The target is a LysM peptidoglycan-binding domain-containing protein from Leptospira: MRIRFRLGSILLFCIWAFTSDARTSRAGTVPSRTHKVQNKETAFSIAKKHGLDWRLLLEWNGKKESDGLRTGEVLRLPPDPSKGSGRSSAGTEFAVKQSQPRFGKPLGKLPPIALPFSTTSHYPNKGVLFKVGRHKEVRPVTEGKVVMVDRMEGYRKYIILEHKGGFSSVYANLRAVSVKEGEIVGRNSSMGELESGRGLYLQINQGNKALDPMSVIVR

The starting binder is a nanobody: DVQLVESGGGLVQPGGSLRLSCAASGFTSRIKAMSWFRQAPGKEREFIGAIDWGDGSTYYADSEKGRFTISRDNSKNTLYLQMNSLRPEDTAVYYCAASLFLGNTDQRFVKYWGQGTLVTVSS

Here is the predicted structure of the unmutated complex.
Amino acid sequence: MRIRFRLGSILLFCIWAFTSDARTSRAGTVPSRTHKVQNKETAFSIAKKHGLDWRLLLEWNGKKESDGLRTGEVLRLPPDPSKGSGRSSAGTEFAVKQSQPRFGKPLGKLPPIALPFSTTSHYPNKGVLFKVGRHKEVRPVTEGKVVMVDRMEGYRKYIILEHKGGFSSVYANLRAVSVKEGEIVGRNSSMGELESGRGLYLQINQGNKALDPMSVIVR
Amino acid sequence: DVQLVESGGGLVQPGGSLRLSCAASGFTSRIKAMSWFRQAPGKEREFIGAIDWGDGSTYYADSEKGRFTISRDNSKNTLYLQMNSLRPEDTAVYYCAASLFLGNTDQRFVKYWGQGTLVTVSS
């Protein structure tokens, strides 16, 4: 067994890039909740005021625990499940469906599935493994921020992206990676190439819930 | 970073029970799943079961159903493995593991490993 400890504590989680684009959907838009930092406020006091975990508040805004808050800075607030009063609860359910990014194919052509997604408690597979195919260039399923580039056993690599709406995606079995942590990628960006003889492993999540990639990828 | 420390291993007679603990410390907010693996002498490391840290869903290897139970205590950032009806074949080093994306039985996606705790089942 190899002992692996993470070098470098900087996790570049660009929630800001995802949330700053909230106004691009004018029709049917659900307003983003925000908080303008007042004098003497802290992440802890702001989060307590809004019934949130202060570490989540910082992560949602792409900040480290060591980062300070500036008076006048605008923080985006995560959804508040404890405030389910009135019309906003119904609008939130519609907004969740409307706020899902449009997920495209991560390969030029998707090969057949080798291991399918499963939600049963007996056979958890929280992603999809594709069979080996002709296309080796890996692209993001949608625009996002690279939050992890790391090695698996051997020289295989994986990438984790974060997307709008609390979504994330995982791309594994890469031989070469052409992106760095903190980088913003668009749908046409190449992120790397699959290892020879390996199919793509793909996972798509919303928060802590895995989704079947085949049910959310369009086309 | 995240550190994982297993405890509760030891010598137990066949048919006995043992409860393993794994305390997680450090920057634990990014953990998405935690799991138990074991490695018997001369064998490859094998998956026992996992828990998704967000919603508490549990998963088990087919060979371990009914004897082992995974649970957690969020207030202590602690993962548990309750092992019942132990057999000599359960003798192994038991490892706690944590990953930064949701449930997968493949050890290649583990980000953090504990140092392991030895369980010996012998009369």

The site combines target strands, carrying Met148, Asp150, Tyr158, Ile160, Tyr201 and Gln203, with loops around Lys126, Gly154 and Asn208. Numbering is sequential along each chain and follows no antibody scheme. Every structure and effect on binding described here is computed, not measured.

## Variant 1: p.Ser29Asp + p.Lys111Arg

Ser29 in the binder's CDR1 loop has no stable target contact, while Lys111 in CDR3 forms a salt bridge with target Asp150. The pair is predicted to be advantageous and becomes the parent sequence, the base for further mutations.

In a shifted pose, Asp29 rests against target Arg4, and Arg111 keeps the bridge while also packing against Asp150. Arginine's broad, flat tip may suit that site, though either mutation could explain the gain.

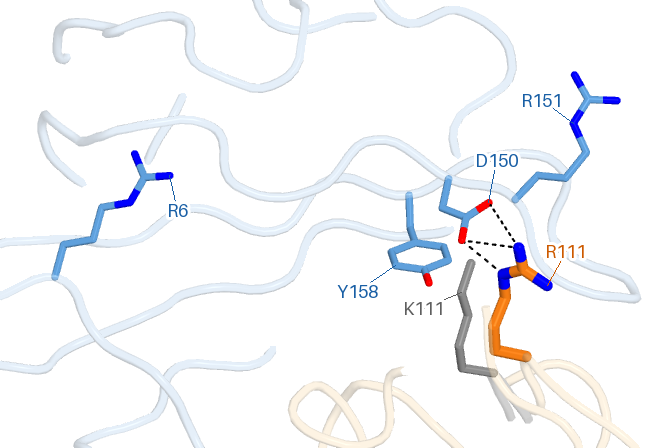
p.Lys111Arg near target Asp150 and Tyr158, with the old side chain gray, the new one orange and target residues blue. Each close-up shows one of several predicted models, with close polar atoms joined by dashes; the discussion ignores those that don't recur across predictions.

## Variant 2: p.Leu102Asn + p.Arg108Glu

In CDR3, Leu102 touches target Lys126, Asn205 and Asn208 through Ala210, and its backbone hydrogen-bonds to Gln203. Binder Arg108 sits near the target's similarly charged Arg198. Changing both is predicted to be damaging. No reliable pose emerges, but polar asparagine may be a poor substitute for leucine's packing surface.

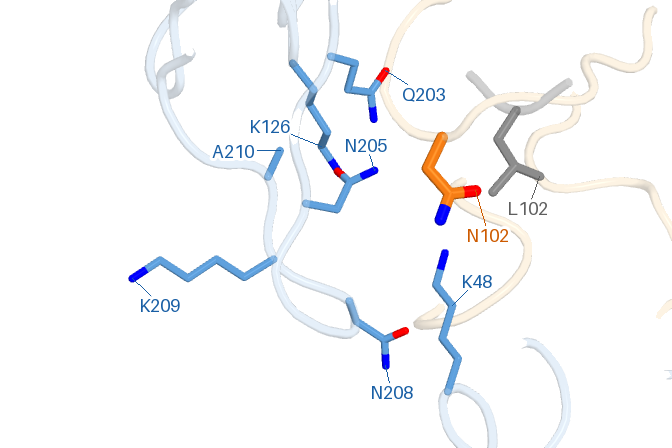
p.Leu102Asn with target Lys126, Gln203 and Asn208.

## Variant 3: p.Thr28Ala + p.Arg108Asn

Thr28 in CDR1 makes no lasting contact, and Arg108 still neighbors target Arg198. This variant is predicted to be damaging and cannot be placed with confidence. Removing a likely repulsion is not enough here, and the contacts do not explain the loss.

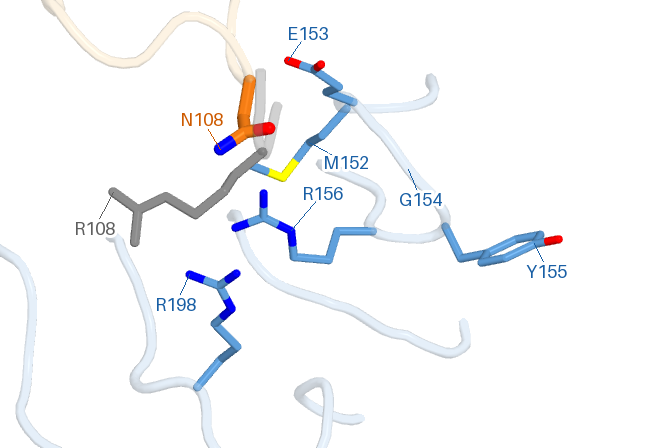
p.Arg108Asn with target Glu153, Gly154 and Arg198.

## Variant 4: p.Tyr59Glu + p.Gly103Tyr

Tyr59 in CDR2 lies against target Ser121, Pro124 and Lys126, hydrogen-bonding to the lysine. Binder Gly103 grazes the latter two. The prediction is that these mutations are damaging. The pose is uncertain, so lost ring packing at 59 and crowding at 103 are only possibilities.

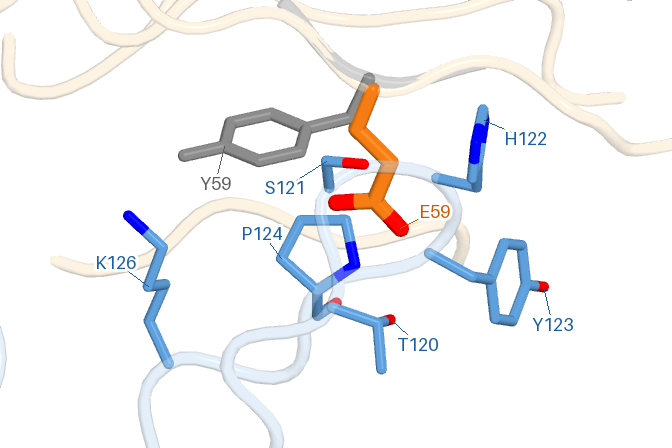
p.Tyr59Glu, overlaid on the parent pose, with target Ser121, Pro124 and Lys126.

## Variant 5: p.Thr58Ser + p.Leu100Lys

Thr58 in CDR2 brushes target Ser121, and Leu100 in CDR3 leans on target Met148. Together the mutations are predicted to be severely damaging, leaving no dependable pose. Putting a charge into a hydrophobic contact is the likelier cause, although it is not tested alone.

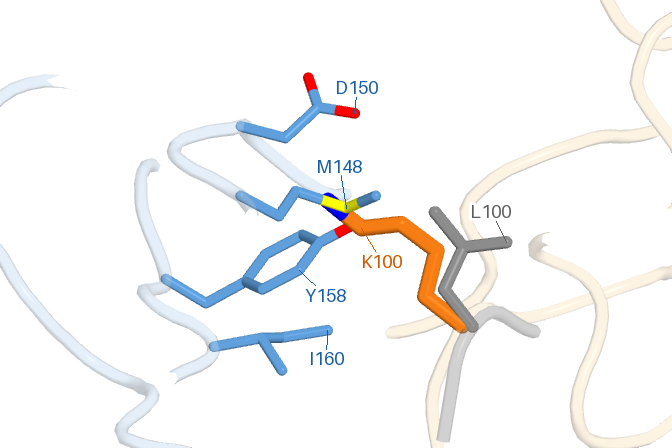
p.Leu100Lys, overlaid on the parent pose, with target Met148 and Ile160.

## Variant 6: p.Ile31Asn + p.Asp52Phe

Ile31 in CDR1 has no consistent partner, whereas Asp52 in CDR2 forms a salt bridge with target Lys126. A strongly damaging effect is predicted. No trustworthy pose shows why, but phenylalanine cannot keep the bridge and may be too bulky.

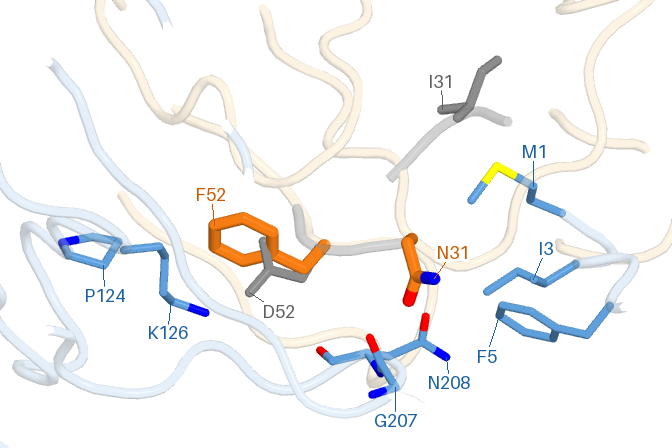
p.Ile31Asn + p.Asp52Phe, overlaid on the parent pose, with target Lys126, Gly207 and Asn208.

## Variant 7: p.Arg30Asp + p.Leu102Phe

Arg30 in CDR1 touches target Met148, and Leu102 meets target Lys126 and the Asn208 loop. This combination is predicted to be highly damaging, and its pose is unresolved. Shortening residue 30 and reversing its charge may be costly, but the phenylalanine's share cannot be separated.

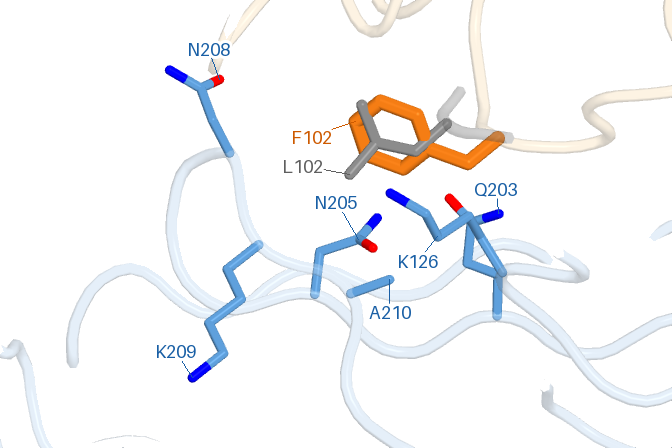
p.Leu102Phe, overlaid on the parent pose, with target Lys126, Gln203 and Asn208.

## Variant 8: p.Asp29Ser + p.Arg108Glu

Asp29, which contacts target Arg4, reverts to serine, while Arg108 reverses its charge near target Arg198. The result is predicted to be very damaging. Without a credible pose, one can only suggest that losing Asp29 outweighs any electrostatic relief.

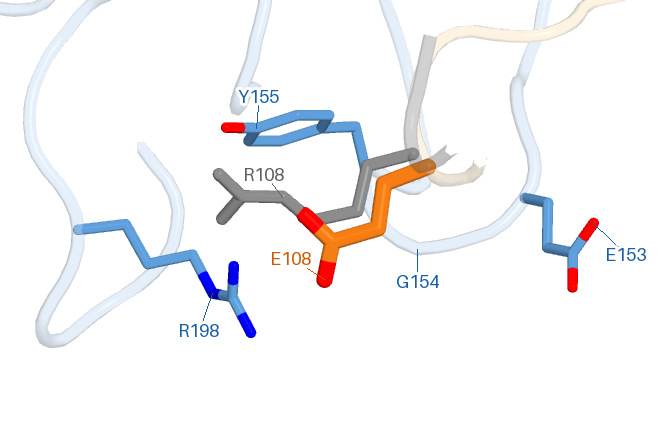
p.Arg108Glu, overlaid on the parent pose, with target Glu153 and Arg198.

## Variant 9: p.Leu102Tyr + p.Arg108Gly

Leu102 lies against target Lys126 and the Asn208 loop, and Arg108 is close to target Arg198. Replacing them is predicted to be strongly advantageous, and both mutations enter the parent sequence.

The binder repositions. Tyr102 keeps the packing on target Lys126 and the backbone bond to Gln203, while Gly108 makes backbone-to-backbone hydrogen bonds with target Gly154 and Tyr155. Binder Gly103 and Asn104 gain bonds to target Lys126 and Asn125, respectively. A better-seated CDR3 may be the reason, with neither mutation earning sole credit.

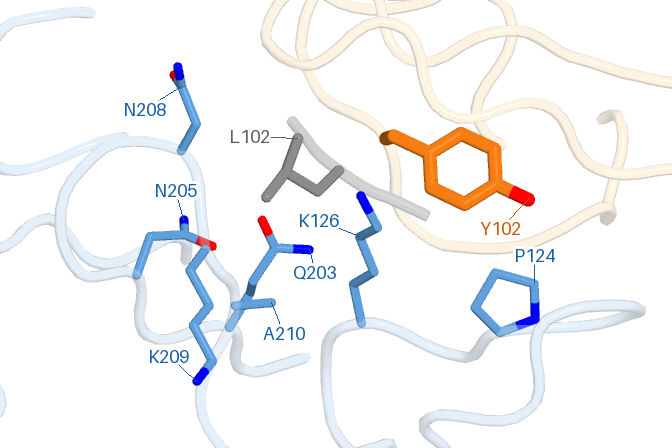
p.Leu102Tyr with target Lys126, Gln203 and Asn208.

## Variant 10: p.Tyr102Phe + p.Gly108Tyr

Tyr102, beside target Lys126, loses its hydroxyl, and Gly108, bonded to target Gly154 and Tyr155, gains a ring. The pair is predicted to be tolerated, with about no change, so the parent sequence stays.

In an adjusted pose, Phe102 retains the tyrosine's contacts, suggesting that the hydroxyl is dispensable here. Tyr108 trades the backbone bonds for packing against target Glu153. New contacts from binder Asp62 to target His122 and Tyr123 may help offset that loss.

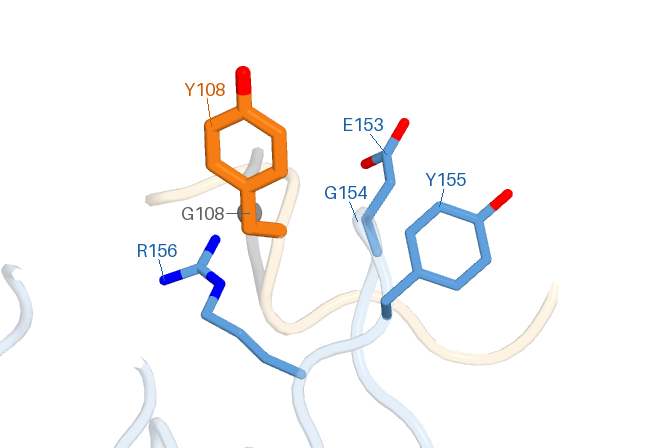
p.Gly108Tyr with target Glu153, Gly154 and Tyr155.

## Variant 11: p.Asp55Gly + p.Gly108Glu

Asp55 in CDR2 only skims target Lys126 and Asn208, while Gly108 pairs with the target backbone at Gly154 and Tyr155. Predicted to be advantageous, this variant becomes the parent sequence.

Gly55 has no steady partner. Glu108 packs against target Glu153 and Gly154 and keeps the backbone bond to Gly154. As the pose moves, binder Phe101 reaches target Tyr155 and the Tyr102 backbone bonds to target Tyr201, although binder Arg30 and Asp52 lose salt bridges. Since glutamate at 108 also appears in damaging variants, its value probably depends on the rest of the sequence.

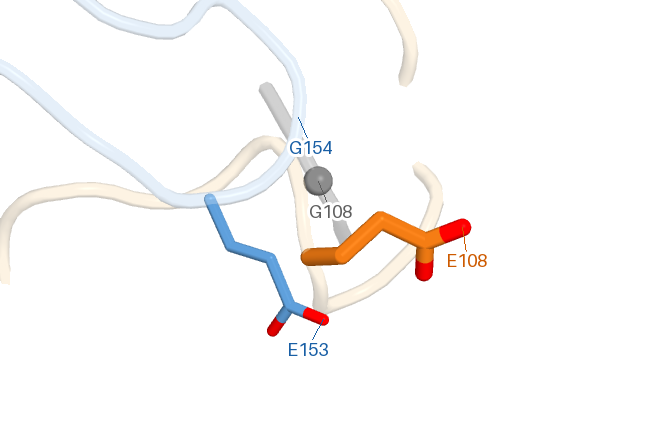
p.Gly108Glu with target Glu153 and Gly154, the old binder overlaid on the new pose.

## Variant 12: p.Ala33Met + p.Tyr59Leu

Ala33 in CDR1 has no regular contact, and Tyr59 rests on target His122 and Tyr123. These mutations are predicted to be severely damaging. Met33 finds no partner, Leu59 meets target Pro124 instead, and the shift takes binder Phe101 off target Met152 and Tyr155. Either the lost ring or the added bulk at 33 could disturb how CDR3 sits.

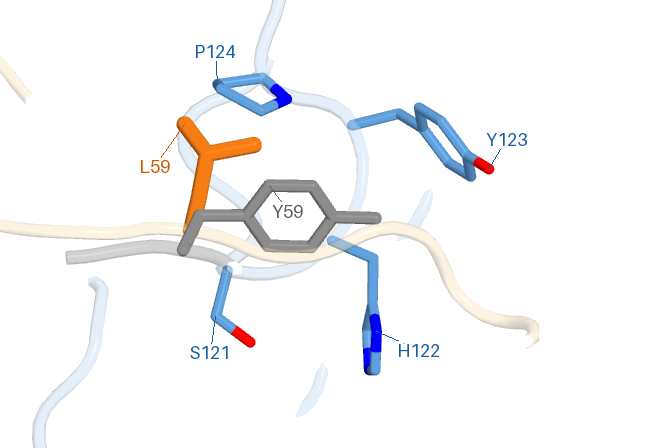
p.Tyr59Leu with target His122, Tyr123 and Pro124.

## Variant 13: p.Glu108Arg + p.Arg111Lys

Glu108 contacts target Glu153 and Gly154, and Arg111 bridges to target Asp150. Restoring both starting residues is predicted to be strongly damaging. In the altered pose, Arg108 touches target Tyr155 but lacks the backbone bond and again approaches Arg198. Lys111 keeps the salt bridge without the packing. Repulsion and reduced contact may both contribute.

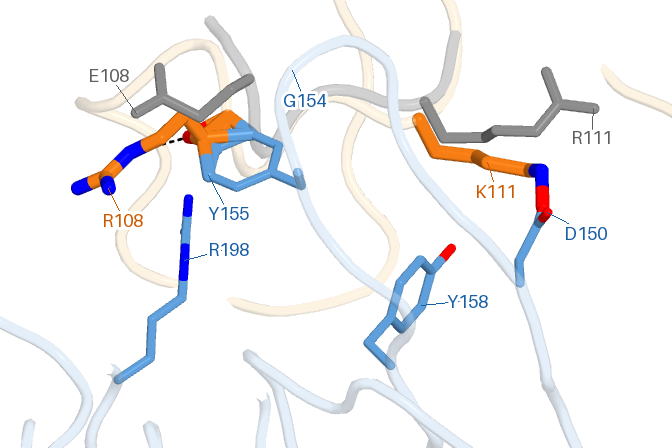
p.Glu108Arg + p.Arg111Lys with target Asp150, Tyr155 and Arg198, the old binder overlaid on the new pose.

## Variant 14: p.Leu100Pro + p.Gly103Phe

Leu100 packs against target Met148 and Ile160, while Gly103 lightly touches target residues including Pro124, Tyr155 and Tyr201. A highly damaging outcome is predicted. Pro100 keeps leucine's partners and adds target Tyr158, but Phe103 makes only glancing contact. The pose shifts, and binder Tyr102 and Asn104 each lose a backbone hydrogen bond, suggesting that rigidity or bulk distorts the loop.

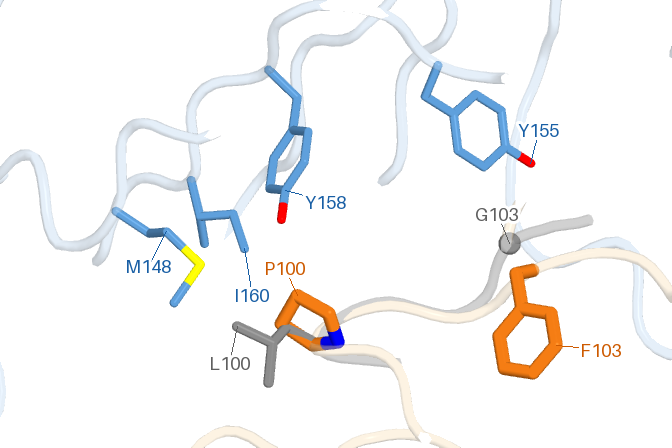
p.Leu100Pro + p.Gly103Phe with target Met148, Tyr155, Tyr158 and Ile160, the old binder overlaid on the new pose.

## Variant 15: p.Tyr102Pro + p.Gly103Tyr

Tyr102 now packs extensively and hydrogen-bonds to target Lys126, Tyr201, Gln203 and Asn208, mostly through its own backbone. Its neighbor Gly103 makes only light contacts. The variant is predicted to be very damaging. After a shift, Pro102 retains only target Gln203, and Tyr103 lies on target Pro124 and Lys126. Proline lacks both an aromatic ring and a backbone NH, which plausibly breaks the network.

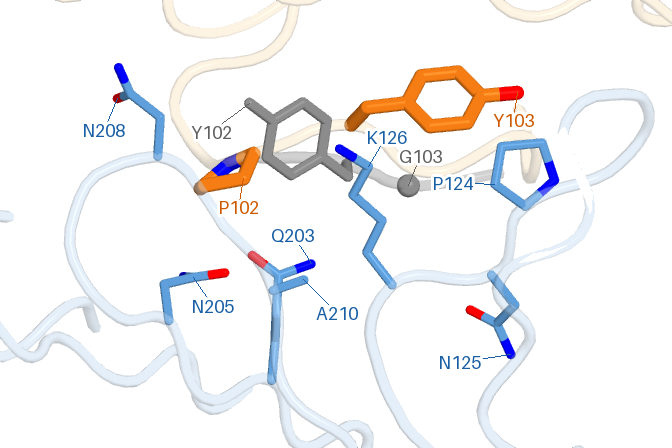
p.Tyr102Pro + p.Gly103Tyr with target Pro124, Lys126 and Gln203.

## What this target wants

The best design is variant 11: DVQLVESGGGLVQPGGSLRLSCAASGFTDRIKAMSWFRQAPGKEREFIGAIDWGGGSTYYADSEKGRFTISRDNSKNTLYLQMNSLRPEDTAVYYCAASLFYGNTDQEFVRYWGQGTLVTVSS

It carries p.Ser29Asp + p.Asp55Gly + p.Leu102Tyr + p.Arg108Glu + p.Lys111Arg. Together these are predicted to be strongly advantageous over the start, with a confidently modelled interface.

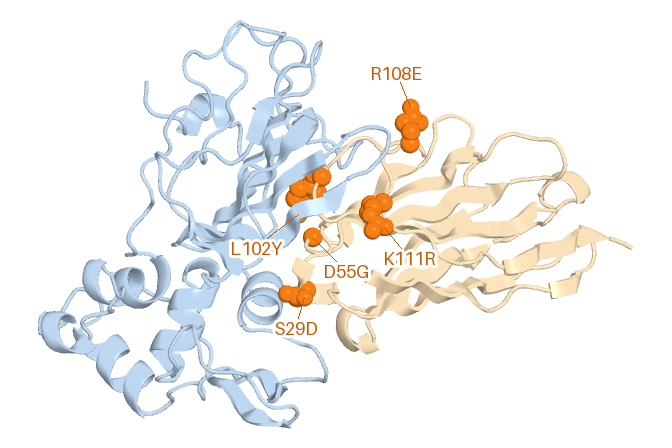
The final complex, with the target pale blue, the binder pale orange and the mutated side chains as orange spheres.

The predictions favor an interface carried by CDR3, although paired mutations leave each position's role an inference. They favor hydrophobic Leu100 on target Met148 and Ile160, beside the never-mutated Phe101 among target Tyr155, Tyr158 and Tyr201. Position 102 suits an aromatic ring against target Lys126, with a backbone free to hydrogen-bond and glycine next door at 103.

With that ring present, position 108 accepts glutamate, glycine or tyrosine along the target's Glu153 loop. Arginine appears preferable at 111, facing target Asp150, and binder Asp29, Arg30 and Tyr59 seem worth keeping. The predictions discourage lysine at 100, proline at 100 or 102, bulky rings at 52 or 103, and a return to arginine at 108, near target Arg198.